Q: How does a helical minibinder cover a site where aromatic and aliphatic side chains lie among lysines and arginines, when burying the former is favorable and taking water away from the latter is costly? The target is an ABM domain-containing protein from Pseudomonadota.

Its sequence is: MYIAMNRFQVIKGCEDEFEQVWKNRQSRLAELSGFIQFQLLRCDTQESSEITLISSLVLWKSKGDFIQWTKSEQFKDAHKNASERKNLFTGLPEFEGFEVVVSS

The starting binder is: SNFYSPREQKYMLLQRLIPDLEEIEQHSKQMPQRTIQDIFAESDRAVEALQHDDDLEVAELVSTLKRMLKDVKEMVANQ

Structure prediction before any mutation:
């Protein structure tokens, strides 16, 4: 199993609007072979006056399934109708990919 | 040709480079060094050009590309 995570630095006061972008997003991820789950995570342990950490998490059956999504028409279509959400986050998100090595 | 919108062009580029870096990660020893360095150079330019893009999905892909590029460069350098 493989986890793809992107951690965003969301501007304080913009959390609900940023989360609403994800709730309103027309996602075709569930059409893809190997997609398991999507979650959006708000960090509750970070202390900052300027930002809140919010992460997207996608669980895939394999890294190969994640890479196939990057080549897919579903990925391409996700961007055709998307509205940009400027000024909700700062900088570039931090990507991390994980191979699941232990689960119980 | 250039009939694609700027947004479509960004995604087409990222859709090519991410799998190219995966191919290097898996098969670098069977790949010409010039091909590897060309993919690295193009990936560097893509990150630089797109790192301030405020489109949410572009930002996710650029962050993915940036991280894979760093990791694959380190792997190749340690061979």
């Amino acid at each position: 199993m493989y986890i793809a995570m992107n951690r965003f630095q969301v501007i304080k006061g913009c959390e609900d609007e940023f989360e609403q972008v994800w709730k309103n997003r027309q996602s075709r991820l569930a059409e893809l072979s190997g997609f398991i789950q999507f979650q959006l995570l708000r960090c509750d342990t970070q202390e900052s006056s300027e930002i809140t950490l919010i992460s997207s998490l996608v669980l895939w059956k394999s890294k190969g399934d994640f890479i196939q999504w990057t080549k897919s028409e579903q990925f391409k279509d996700a961007h055709k109708n998307a509205s940009e959400r400027k000024n909700l986050f700062t900088g570039l998100p931090e990507f991390e990919g994980f191979e699941v090595v232990v689960s119980s | 040709s250039n009939f694609y919108s700027p947004r479509e062009q960004k995604y087409m580029l990222l859709q090519r480079l991410i799998p190219d870096l995966e191919e290097i990660e898996q098969h670098s020893k069977q790949m010409p060094q010039r091909t590897i360095q060309d993919i690295f150079a193009e990936s560097d330019r893509a990150v630089e050009a797109l790192q301030h893009d405020d489109d949410l999905e572009v930002a996710e892909l650029v962050s993915t590309l940036k991280r894979m590029l760093k990791d694959v460069k380190e792997m190749v350098a340690n061979q």

A: Comparing binder mutations one at a time against the current lead, the best design so far, offers a way in. All structures and binding outcomes here are computational estimates, with no measurement behind them.

Q: What does the first trial, p.Glu60Pro in helix 3, do?

A: It underperforms the start in silico. The glutamate lies against target Asn6, Phe8 and Trp22 and hydrogen-bonds to target Ser56. The proline variant cannot be placed reliably, so blaming the loss of those contacts is an inference.

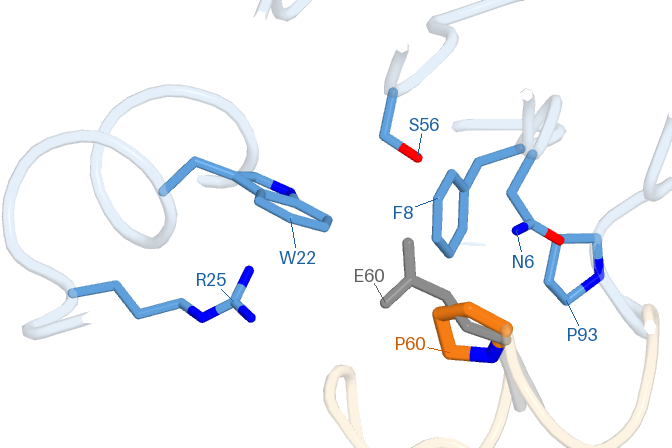
The p.Glu60Pro site, with the old side chain gray, the new one orange, and target residues, including Asn6, Phe8 and Trp22, blue. Each close-up shows one of several predicted models, with close polar atoms joined by dashes; only those that persist from model to model count as bonds in the text.

Q: And p.Glu57Tyr, in the same helix?

A: Computed binding holds steady. The glutamate forms a salt bridge with target Arg25 and touches His79, whereas tyrosine rests against target Arg25, Phe75, His79 and Ala82. Broader packing may just offset the lost charge pair.

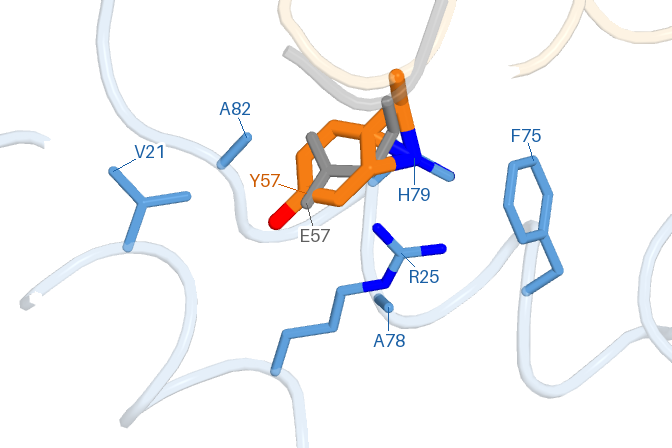
The p.Glu57Tyr site with target Arg25, Phe75, His79 and Ala82.

Q: What about p.Glu60Asn?

A: It is far inferior by the score, and yields no dependable bound structure. Asparagine and proline both lack glutamate's reach and charge, which may matter beside target Phe8 and Trp22. The contacts do not explain why asparagine fares worse.

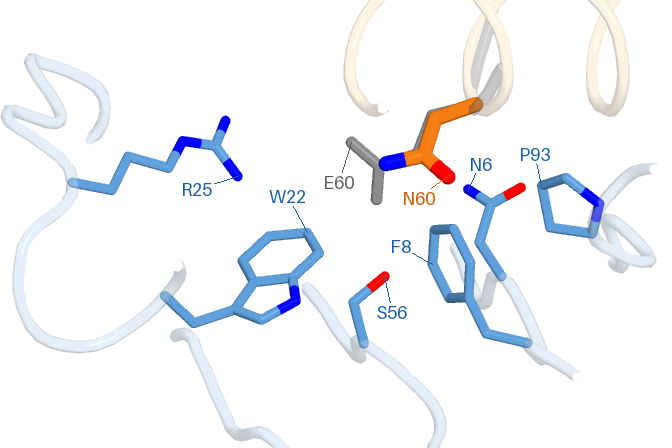
The p.Glu60Asn variant overlaid on the earlier design's pose, with target Asn6, Phe8 and Trp22.

Q: How does p.Met12Gly in helix 1 fare?

A: It is about level with the start in silico. Neither residue keeps a lasting contact with the target.

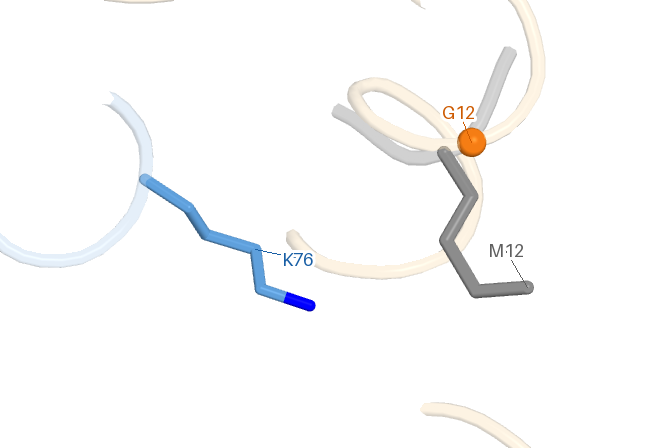
The p.Met12Gly site with target Lys76.

Q: What follows from p.Thr64Asn in helix 3?

A: Computed binding goes down sharply. Threonine sits against target Phe66 and Phe95, and those rings probably suit its methyl group better than a polar amide. The variant's placement is too uncertain to confirm that.

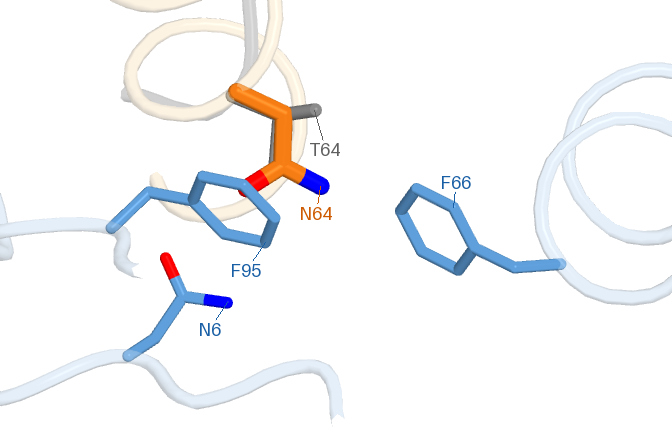
The p.Thr64Asn site with target Asn6, Phe66 and Phe95.

Q: And p.Ala59Leu, also in helix 3?

A: Predicted binding is essentially unchanged. Leucine keeps alanine's contacts with target Phe89 and Pro93 and adds Leu92. There seems to be room for the bulk, but no reward.

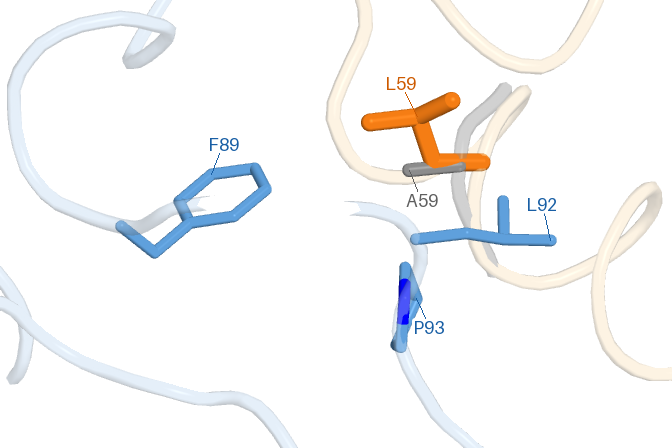
The p.Ala59Leu site with target Phe89, Leu92 and Pro93.

Q: What does p.Ser63Thr do, one turn along?

A: It is predicted to weaken binding greatly. Serine hydrogen-bonds to target Asn6 and fits against Leu92 and Pro93. Threonine retains a hydroxyl, but its extra methyl may crowd the spot, though there is no trustworthy model of its contacts.

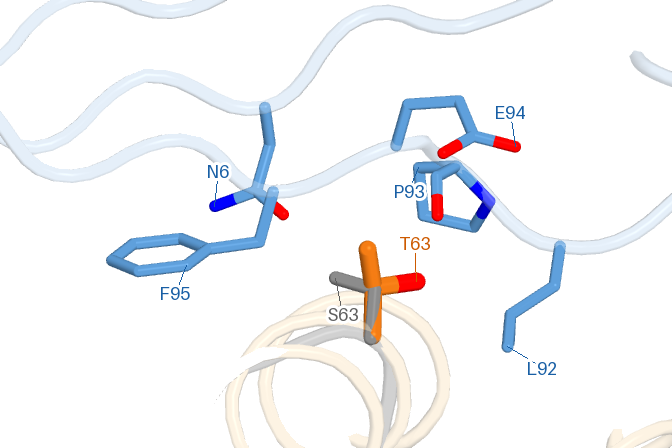
The p.Ser63Thr variant overlaid on the earlier design's pose, with target Asn6, Leu92 and Pro93.

Q: With the start still the current lead, how does p.Glu22Tyr in helix 1 compare?

A: It far outperforms the start in silico and becomes the current lead. Glutamate pairs with target Lys63 and touches Ile67, while tyrosine lies across target Lys63, Gly64 and Ile67. A broad ring plausibly covers the surface that glycine leaves open. Elsewhere, binder Met68 reaches target Ile67, and binder Asp54 leaves target Lys86.

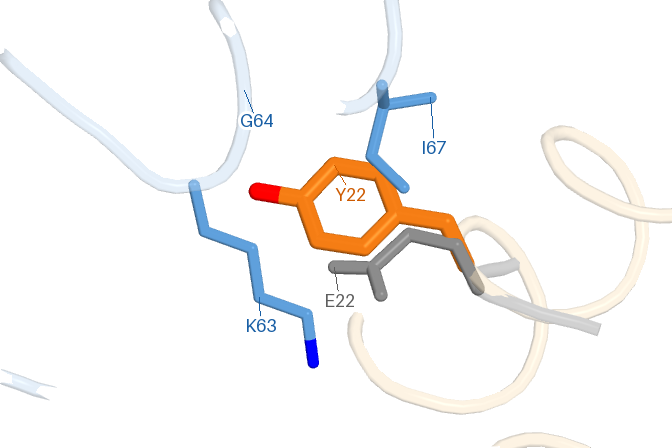
The p.Glu22Tyr site with target Lys63, Gly64 and Ile67.

Q: On that background, what about p.Gln15Ser in helix 1?

A: Computed binding goes down. Glutamine hydrogen-bonds to the backbone of target Thr70 and leans on Lys71. Serine only grazes them and is probably too short, even though binder Tyr11 gains contact with target Phe75.

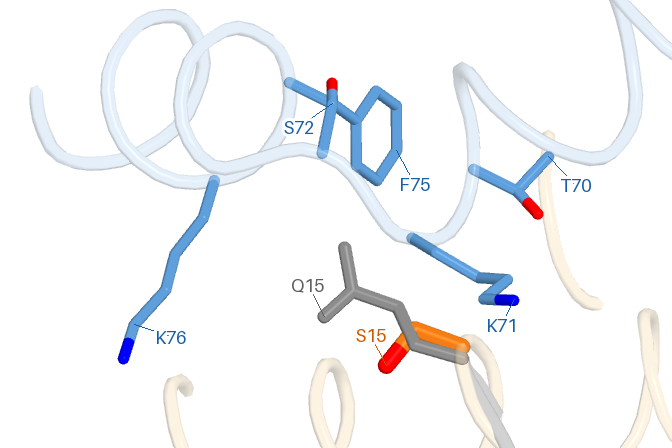
The p.Gln15Ser site with target Thr70, Lys71 and Phe75.

Q: And p.Glu57Gly in helix 3?

A: It is far superior by the score and joins Tyr22 in the current lead. Going into this trial, the glutamate touches target Phe75 and His79 and pairs with Arg85; glycine scarcely meets the two rings. However, binder Arg7 gains a hydrogen bond to the backbone of target Lys76, and binder Tyr11 meets target Phe75. Since tyrosine at 57 made no difference earlier, removing bulk may be what lets the binder settle.

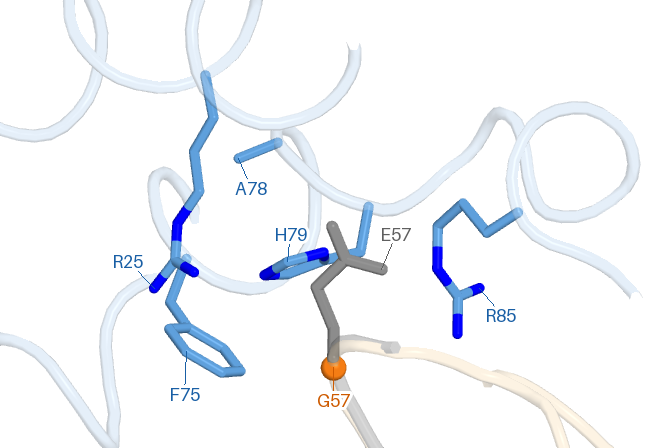
The p.Glu57Gly site with target Phe75, His79 and Arg85.

Q: What happens now with p.Tyr22Glu?

A: It underperforms heavily in silico. The salt bridge to target Lys63 returns, but the ring's packing disappears and binder Ile18 loses target Thr70. Covering this patch appears to count for more than pairing its charge.

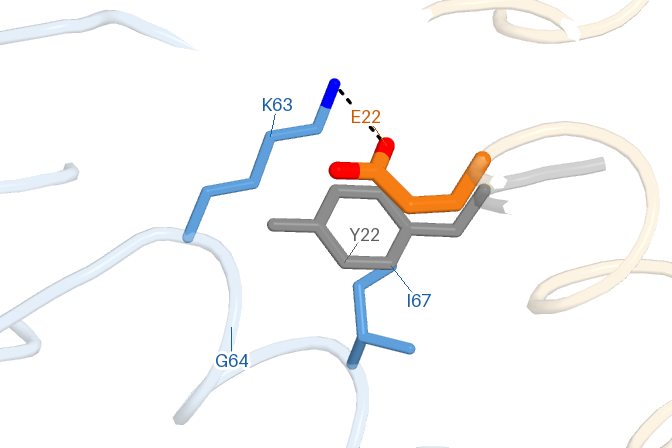
The p.Tyr22Glu site with target Lys63, Gly64 and Ile67.

Q: How about p.Arg7Gln, early in helix 1?

A: Computed binding hardly moves. Arginine hydrogen-bonds to the backbone of target Lys76 and His79 and touches Lys80, while glutamine holds no persistent contact. Those bonds seem dispensable, so they are a doubtful explanation for the gain from Gly57.

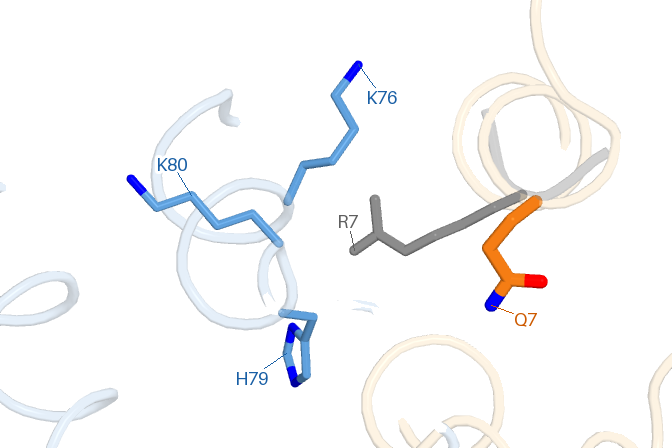
The p.Arg7Gln site with target Lys76, His79 and Lys80.

Q: And p.Glu25Asn, farther along that helix?

A: This mutation is predicted to weaken binding. A salt bridge with target Lys63 gives way to a glancing touch, and binder Tyr22 loses target Gly64. The charge pair may also help seat the neighboring ring.

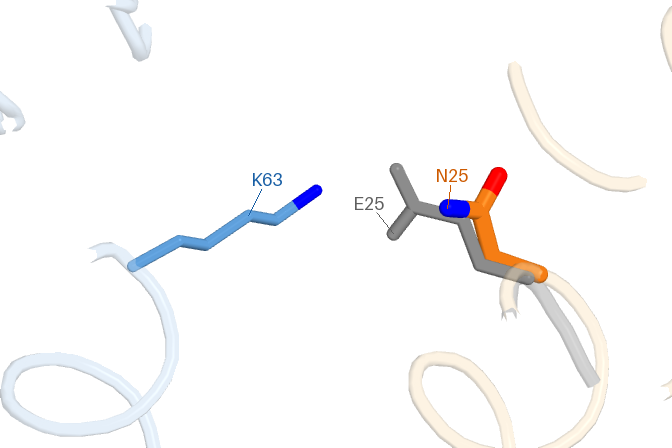
The p.Glu25Asn site with target Lys63.

Q: What does p.Tyr22Leu give?

A: A steep fall in computed binding. Leucine keeps target Ile67 but misses Lys63 and Gly64, while binder Ile18 and Pro19 lose target Thr70 and Ile67, respectively. Hydrophobicity alone apparently cannot replace tyrosine's shape and reach.

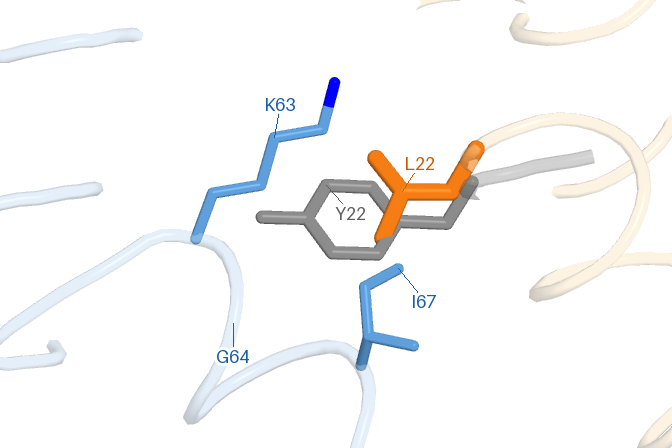
The p.Tyr22Leu site with target Lys63, Gly64 and Ile67.

Q: How does p.Val62Gln in helix 3 compare?

A: By the score, it is much inferior. Valine nestles against target Leu92, which glutamine only brushes, and binder Ala59 loses target Phe89. New hydrogen bonds from binder Glu60 and Ser63 seem not to repay the lost nonpolar packing.

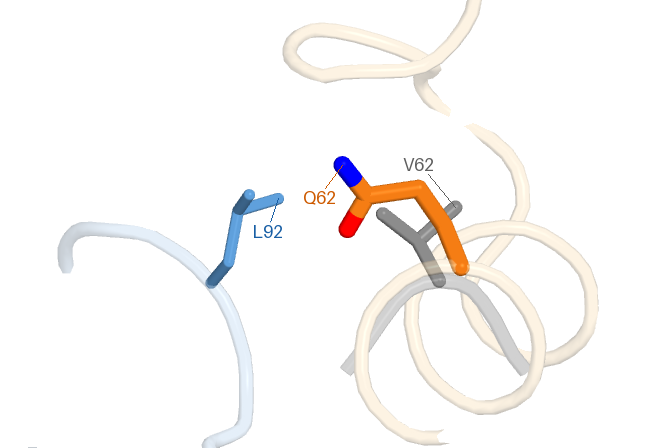
The p.Val62Gln site with target Leu92.

Q: And p.Asp55Glu, in the loop before helix 3?

A: It underperforms the current lead in silico. Aspartate just skims target His79 and Ala82, and glutamate has no stable contact, so direct interactions explain little. The effect may be indirect: among other shifts, binder Ile18 leaves target Thr70 and binder Arg7 loses its bonds to the target backbone.

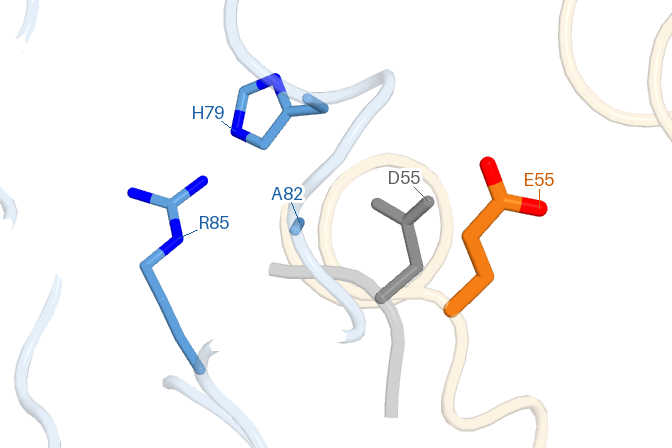
The p.Asp55Glu site with target His79, Ala82 and Arg85.

Q: What about p.Gln33Glu in helix 2?

A: The two designs are comparable by the score. Neither side chain engages the target, so the added charge has no evident partner there.

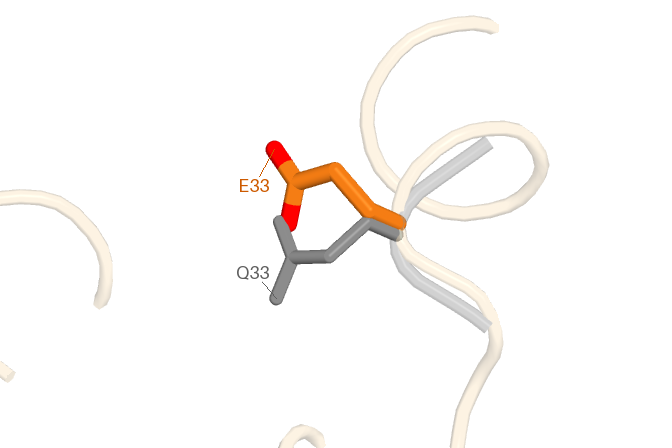
The p.Gln33Glu site, with no target residue near enough to draw.

Q: What does p.Leu56Ala in helix 3 do?

A: Computed binding stays about the same. Leucine contacts target Phe8, Trp22, His79 and Phe89, and alanine keeps only Phe89. Rearranged hydrogen bonds may compensate: binder Glu60 gains target His79, while binder Ser63 trades target Asn6 for the backbone of Pro93 and Phe95.

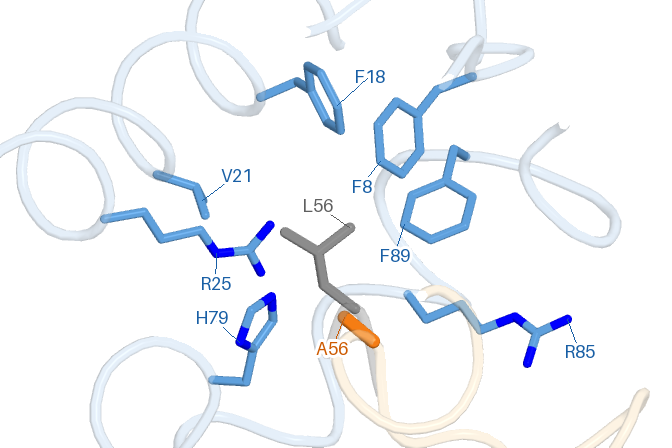
The p.Leu56Ala site with target Phe8, His79 and Phe89.

Q: And p.Leu56Ile?

A: It roughly matches the current lead in silico. Isoleucine retains leucine's partners and adds target Phe18 and Val21. As with alanine, the extent of contact here is a poor guide to the outcome.

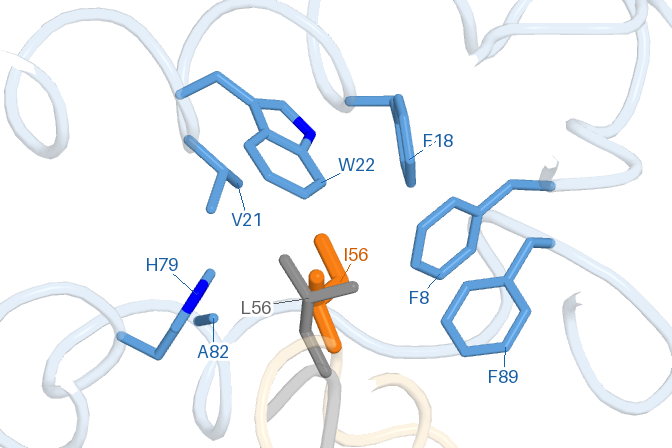
The p.Leu56Ile site with target Phe8, Phe18, Val21 and Trp22.

Q: Which design ranks best overall?

A: The one carrying p.Glu22Tyr + p.Glu57Gly, which far outperforms the start in silico and has a confidently predicted interface.

Its sequence is: SNFYSPREQKYMLLQRLIPDLYEIEQHSKQMPQRTIQDIFAESDRAVEALQHDDDLGVAELVSTLKRMLKDVKEMVANQ

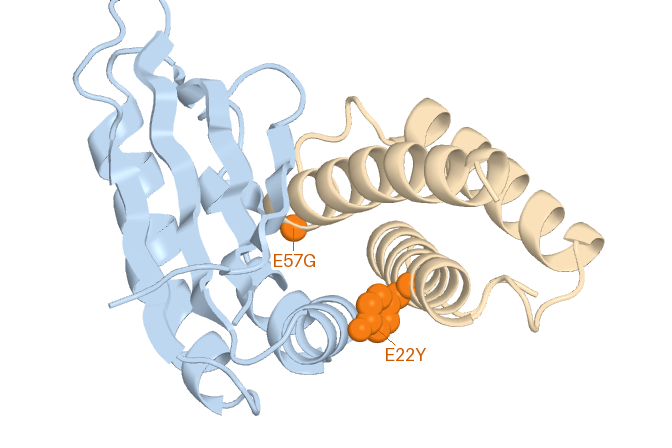
The whole final complex, with the target pale blue, the binder pale orange, and p.Glu22Tyr + p.Glu57Gly as orange spheres.

Q: So what does this target want from a binder?

A: The predictions favor an interface carried by helices 1 and 3. On helix 1, that means tyrosine at 22 spanning target Lys63, Gly64 and Ile67, an acid at 25 to pair with that lysine, and glutamine's reach at 15 to bond to the target backbone.

On helix 3, they favor glycine at 57 and glutamate at 60, which in the final model lies among target Phe8, Trp22 and Phe75 and pairs with Arg25. They also favor nonpolar valine at 62 against target Leu92, a small serine at 63 beside target Asn6, and threonine at 64 against target Phe66 and Phe95.

Binder positions 7, 12, 33, 56 and 59 tolerate the mutations tried. The predictions argue against glutamate or leucine at 22, shorter replacements at 15, 25 and 60, amides at 62 and 64, branching at 63, and a longer acid at 55.